The starting design was a nanobody against a bacterial S-adenosylmethionine tRNA ribosyltransferase. All structures and outcomes here came from prediction, and real binding may differ.

Target sequence: MSEKRLREAILRLACERAPGKTICPSDAARAVGGDDWRDLMEAARDIARDLARAGDVEIMQRGEVIDPEAQWRGPIRIRARPR

Starting nanobody: QVQLVESGGALVQPGGSLRLSCAASGFIDSIQSMRWYRQAPGKEREWVAAITRRTGSTTYEDSVKGRFTISRDDARNTVYLQMNSLKPEDTAVYYCAATTIVYVPDEGVYRLREHWGQGTQVTVSS

Modelled complex:
């Protein structure tokens, strides 16, 4: 199922970055969906929220960690949670 | 489930070289990246270098670029840190870490996990 693959992709790509570096949801969407990646963007953002709730990643906007329970608008970045 | 064992730490003179090893065992197929950290006395642990499983891509902290090289031997599930032109400032306990993606049955999803070795002492002194 695409959600399982998308979750794995977010986790893999985030943990492949150097500590403190970020990815965007589209990095994972492109890895899973190829040419259809835009169809996965809503799911990628929702999965990023779930991962942040679980403590595996942080959601970033404009250089700040945002609360995964908050409503946000606009582009986000995803960072593997620091040790 | 994943065990990491560092080795190769020693006392060396400034300008010398050492190669550290980190052997991984257990459920190693889940490893996505391996990294070296170090911790000098009285300081916080700092990242040194990383290598990814999928592409073999390497990254380095600025102060070690050009002097340290991270590499891997996939057949032996071992990652190395070749340290050249060693300085007294490189004195630290060096730790190997691995990031894994594991399926958690109780949650029904994949999660990130961090695994750490016990460390190996590198001392650069006259």
């Amino acid at each position: 199922m695409s959600e399982k693959r998308l979750r794995e992709a977010i986790l893999r790509l985030a943990c492949e970055r150097a500590p403190g570096k970020t990815i965007c949801p589209s990095d994972a969407a492109r890895a899973v969906g190829g040419d259809d990646w835009r169809d996965l963007m809503e799911a990628a953002r929702d999965i990023a929220r779930d991962l942040a709730r679980a403590g595996d990643v942080e959601i970033m906007q404009r250089g700040e960690v945002i609360d995964p329970e908050a409503q946000w608008r606009g582009p986000i970045r995803i960072r593997a949670r620091p040790r | 489930q994943v065990q990491l064992v560092e080795s190769g730490g020693a006392l060396v003179q400034p300008g010398g070289s050492l190669r550290l090893s980190c052997a991984a065992s257990g459920f190693i197929d889940s490893i996505q990246s391996m990294r070296w950290y170090r911790q000098a006395p009285g300081k916080e642990r700092e990242w040194v270098a990383a290598i990814t499983r999928r592409t073999g891509s390497t990254t380095y902290e600025d102060s070690v670029k050009g002097r340290f090289t991270i590499s891997r031997d996939d057949a032996r599930n071992t990652v190395y840190l070749q340290m050249n032109s060693l300085k007294p400032e490189d004195t630290a306990v060096y730790y190997c870490a691995a990031t894994t993606i594991v399926y958690v049955p109780d949650e029904g999803v994949y999660r990130l996990r961090e695994h750490w070795g016990q460390g190996t002492q590198v001392t650069v002194s006259s």

Residues are numbered sequentially along each chain, not by an antibody scheme. The nanobody lay against a target helix and nearby loops. Along the helix, binder V109 met target R7, Y110 met K4, R7 and E8, and I101 covered L11 and R12. Binder Q32, S33 and T99 gathered around target C15, T52 touched E16, and framework W47 rested on A18 and P19. From CDR3, R111 and L112 reached target D56, and E114 reached R83.

Round 1 tried I28T+T52G+V109I, which was predicted to impair binding. The edits removed the side chain against target E16, enlarged the one against R7 and changed a CDR1 residue with no steady contact. The variant could not be placed reliably, so the cause stayed open and the start remained the incumbent.

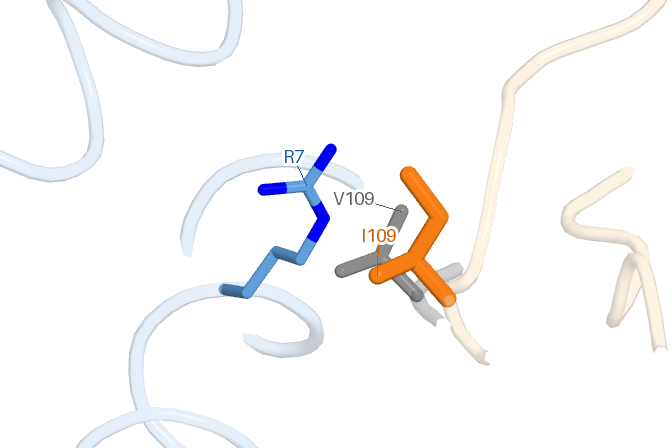
V109I beside target R7, with the old side chain gray, the new one orange and target residues blue. These views use one predicted model apiece and draw its polar contacts as dashes; some don't hold up in repeat predictions, and the text doesn't count them.

In round 2, S33A+L112P was predicted to improve binding and became the incumbent. Binder A33 gave up serine's hydrogen bond to the target C15 backbone. In CDR3, P112 kept contact with target L11 and D56, exchanged C15 for P82, and made a backbone hydrogen bond with R83 in place of one to D56. Binder I101 also gained C15. Proline's rigidity may have steadied the loop, though this round did not separate the edits.

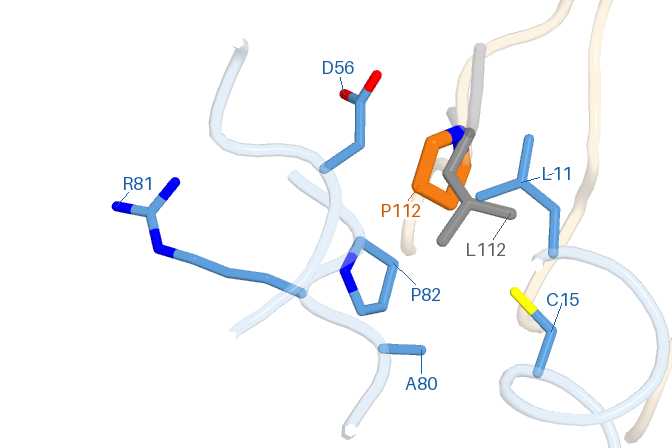
L112P among target L11, C15, D56 and P82.

Round 3, R35K+T52H+V109Y, was predicted to be severely damaging. The incumbent's R35, in CDR1, hydrogen-bonded to the backbone of target C15 and R17 and lay against P19. That arginine was replaced while rings were added facing target E16 and R7. No dependable complex emerged to show which mattered.

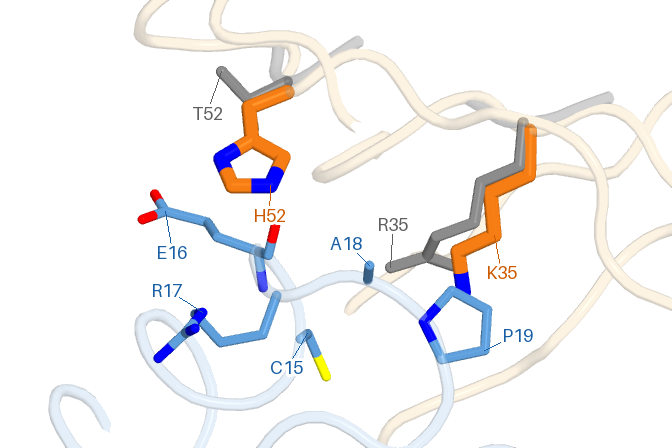
R35K and T52H near target C15 through P19.

T59I+V109W+P112T, in round 4, was predicted to impair binding greatly. Binder T59 had only grazed target A18, whereas V109 and P112 made firmer contacts. Losing the proline or crowding target R7 could have been responsible, but the variant's placement was uncertain.

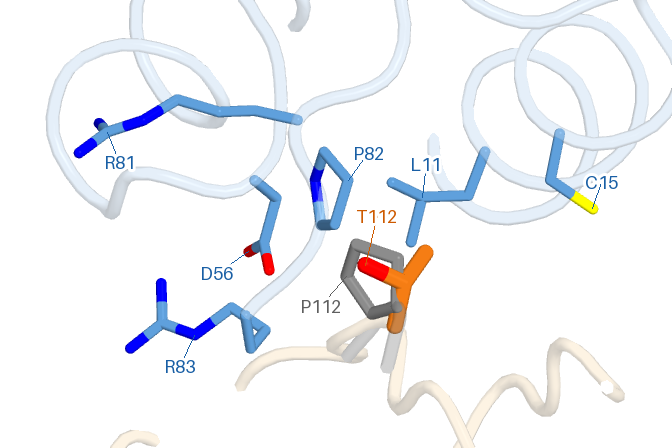
P112T with target L11, D56, P82 and R83.

Round 5 brought V109I+Y110H+R111W, and the prediction was heavy damage. These CDR3 neighbours had faced target R7, E8 and D56. The new arrangement was unresolved, although tryptophan could not have kept arginine's salt bridge to D56.

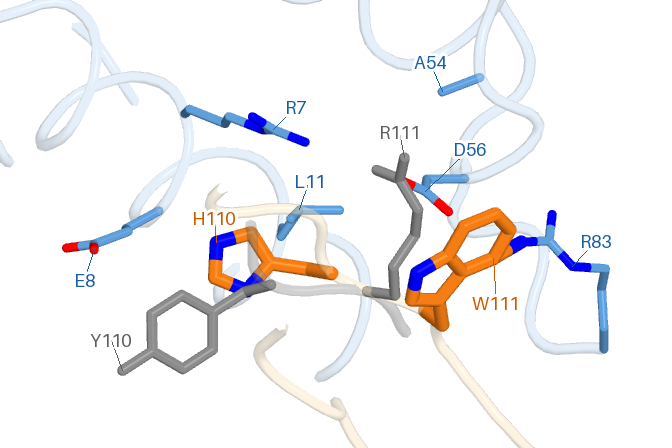
Y110H and R111W near target R7, E8 and D56.

R113Y, alone in round 6, was predicted to improve binding greatly and was carried forward. The arginine in CDR3 had put a positive charge near target R83, whereas tyrosine packed against that residue. Binder R54 gained contact with target R12 and R111 with R83, while E114 lost P82. Exchanging repulsion for packing was a plausible reason in this background.

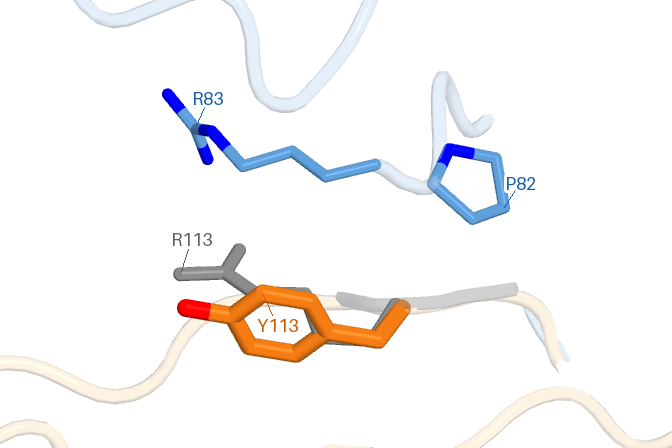
R113Y beside target P82 and R83.

In round 7, the reversal P112L was predicted to be strongly damaging. Leucine kept the backbone bond with target R83 and contact with L11 and P82, but traded D56 for C15 and A80. This isolated a preference for proline, perhaps owing to the loop shape it imposed.

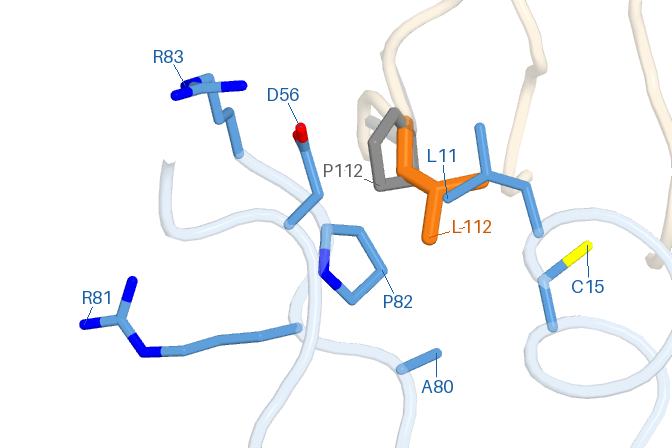
P112L among target L11, C15, D56, A80 and P82.

Round 8 made R111T, predicted to impair binding sharply. Threonine still touched target R83 but lost both the packing and the salt bridge with D56. That charge pair apparently outweighed any repulsion between binder R111 and target R83.

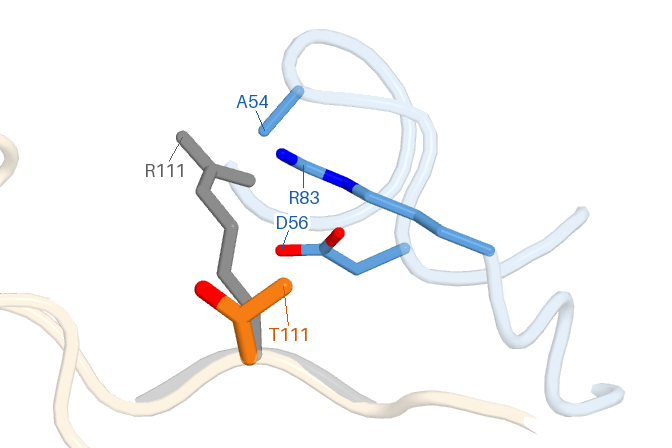
R111T with target A54, D56 and R83.

Round 9 combined T99I+Y110K+E114M, which was predicted to be advantageous and became the incumbent. Binder I99 met target C15 and P82 as threonine had, but with a wholly nonpolar side chain. K110 stayed against target E8, now with a complementary charge, and made a backbone hydrogen bond to R7. M114 settled onto target P82, while binder R35 lost its bond to C15. No single edit could be credited from this round.

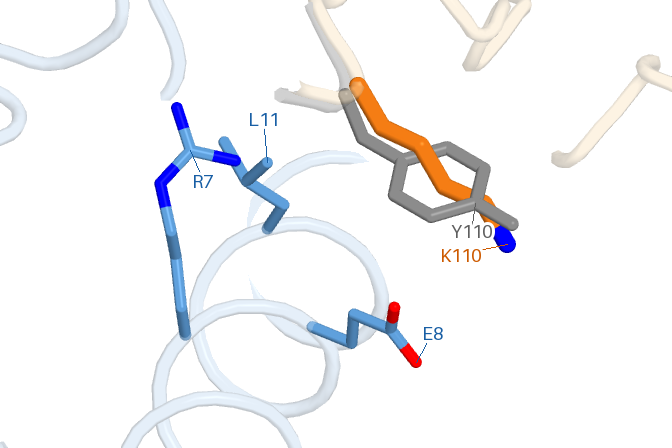
Y110K beside target R7, E8 and L11.

For R35K in round 10, a large impairment was predicted. Lysine retained both the hydrogen bond to the target R17 backbone and the packing against P19, so the contacts did not explain the loss.

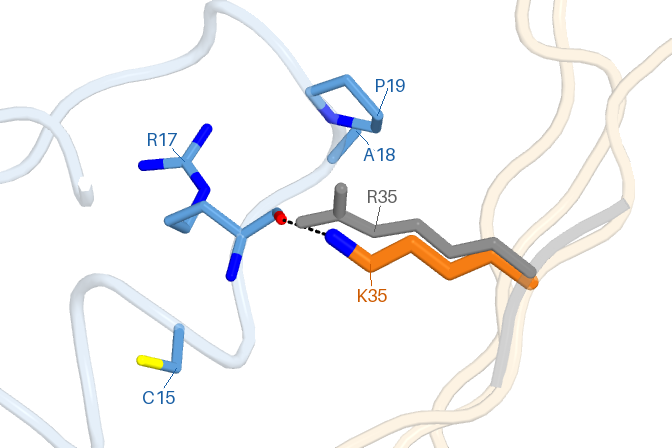
R35K with target C15, R17, A18 and P19.

Round 11, R35G+T52I, was predicted to be very damaging. Glycine removed the side chain that had reached target R17 and P19, and isoleucine removed a hydroxyl near E16. No trustworthy placement was obtained, but the result was consistent with a need for binder R35.

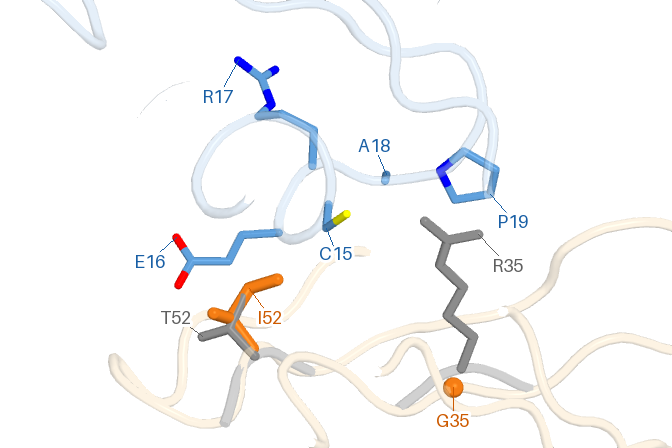
R35G and T52I, laid onto the earlier design's pose, near target C15 through P19.

In round 12, M114E was predicted to be tolerated, with no clear change, and the incumbent kept methionine. Both side chains lay against target P82, suggesting that M114 was not needed for the gain in round 9.

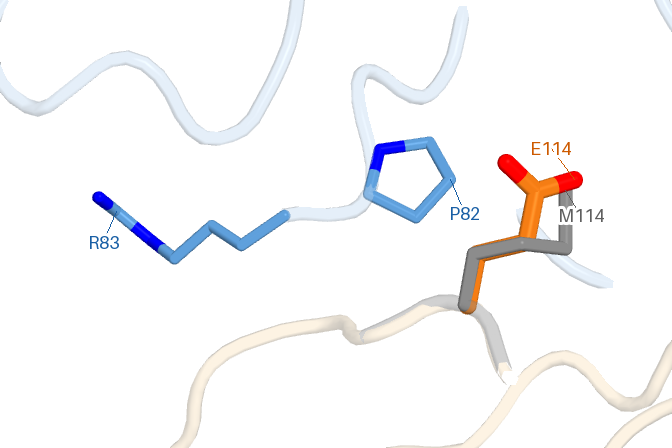
M114E beside target P82 and R83.

Y113R followed in round 13 and left predicted binding about level, so tyrosine stayed. The like-charge approach to target R83 returned. Binder R111 lost R83 but gained a hydrogen bond to the target A54 backbone, and K110 lost its bond to R7. The new bond may have compensated, but the contrast with round 6 chiefly suggested that tyrosine's value depended on the surrounding sequence.

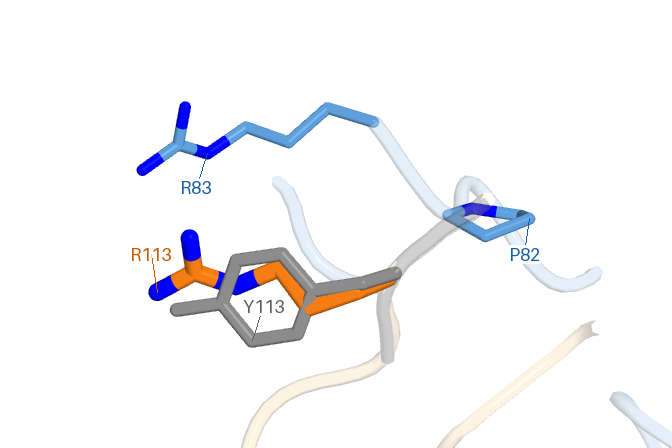
Y113R beside target P82 and R83.

Round 14 tested I101V+P112V+Y113W, predicted to impair binding severely. The shorter V101 kept target L11 but lost R12 and C15, while V112 shifted from L11 to C15. W113 still rested on target R83. Binder V109 and K110 both let go of R7, so a looser fit along the helix was a possible cause.

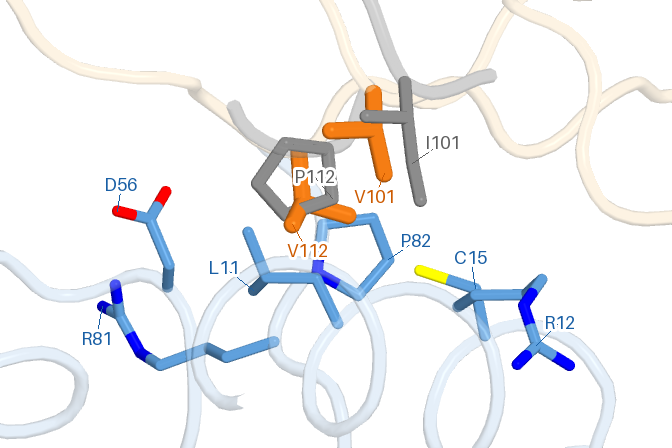
I101V and P112V among target L11, R12, C15, D56 and P82.

V109I+K110W+Y113R, in round 15, was predicted to be highly damaging. Binder I109 only brushed target R7, W110 lost E8, and R113 scarcely reached P82 and R83. Since Y113R alone had been tolerated, suspicion fell on the other two edits or on the combination.

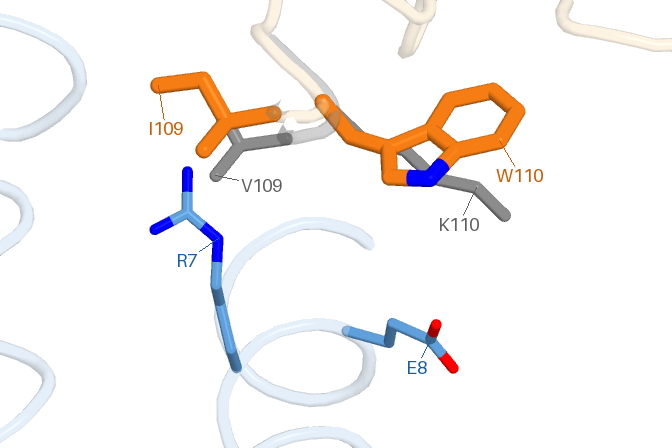
V109I and K110W facing target R7 and E8.

Round 16 paired R35K+I101Q and was predicted to impair binding greatly, with no reliable complex to inspect. Glutamine put a polar group where isoleucine had covered target L11, R12 and C15, but R35K had already been costly alone, leaving glutamine's share unknown.

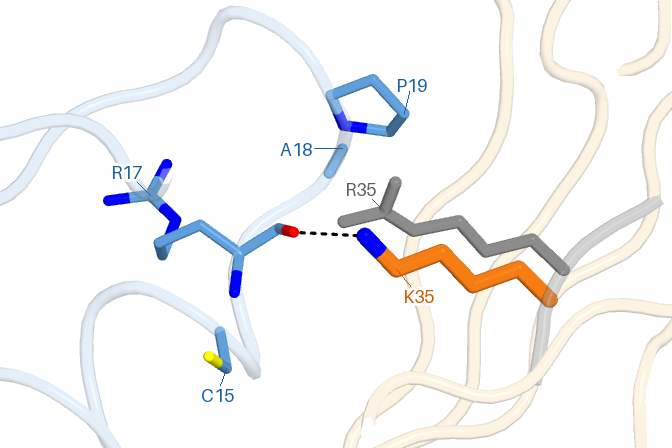
R35K near target C15, R17, A18 and P19.

In round 17, I99E was predicted to be severely damaging. The variant's position was uncertain, but a charged carboxylate probably suited the largely nonpolar patch at target C15 and P82 poorly.

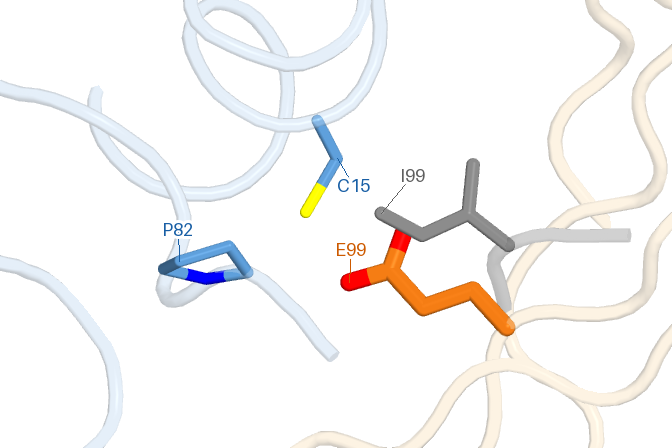
I99E with target C15 and P82.

R54S, in round 18, was predicted to be tolerated without gain and was not carried forward. In CDR2, arginine had formed a salt bridge with target E16 while lying against the like-charged R12. Serine simply hydrogen-bonded to E16, so lost attraction and relieved repulsion may have cancelled.

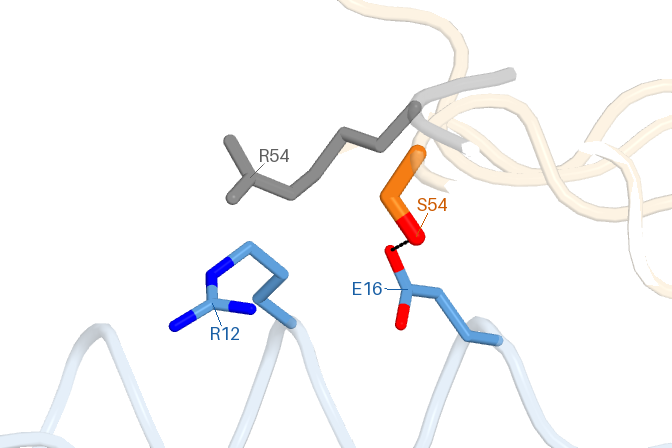
R54S beside target R12 and E16.

Round 19 made I99N, predicted to impair binding strongly. Asparagine still contacted target C15 and P82, although binder K110 lost its backbone bond to R7. Together with I99E, this suggested that strongly polar side chains fit poorly here even without a charge.

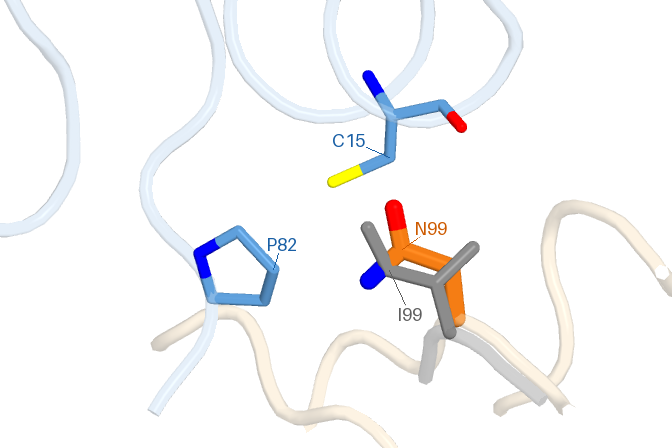
I99N with target C15 and P82.

The best design overall was the incumbent from round 9, carrying S33A+T99I+Y110K+L112P+R113Y+E114M. It was predicted to bind far better than the start, with a confidently modelled interface.

Final nanobody: QVQLVESGGALVQPGGSLRLSCAASGFIDSIQAMRWYRQAPGKEREWVAAITRRTGSTTYEDSVKGRFTISRDDARNTVYLQMNSLKPEDTAVYYCAAITIVYVPDEGVKRPYMHWGQGTQVTVSS

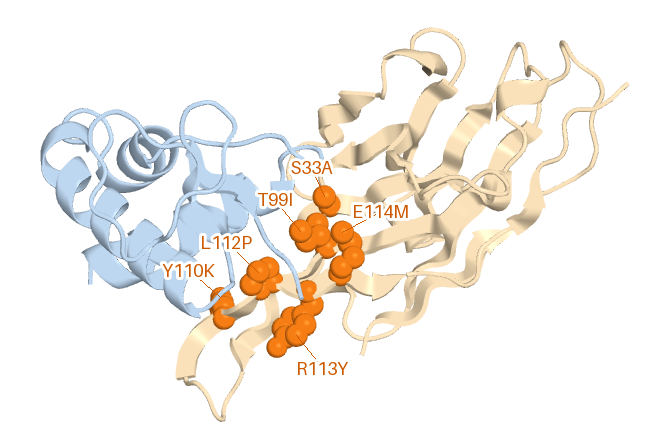
The whole final complex, with the target pale blue, the binder pale orange and side chains that differ from the start as orange spheres.

Against this target, the predictions favored nonpolar packing around L11, C15 and P82, flanked by polar anchors. Single edits supported four binder residues most clearly: R35 reaching the target R17 backbone and P19, hydrophobic I99 against C15 and P82, positive R111 paired with D56, and rigid P112 between L11 and P82. Binder I101, V109 and K110 along the helix also seemed worth keeping, though they were changed only in combinations. There was more latitude at binder positions 54, 113 and 114, with tyrosine the safer choice at 113 opposite target R83. The predictions argued against strongly polar residues at 99, losing the salt bridge at 111, replacing the proline at 112, and even the conservative change to lysine at 35.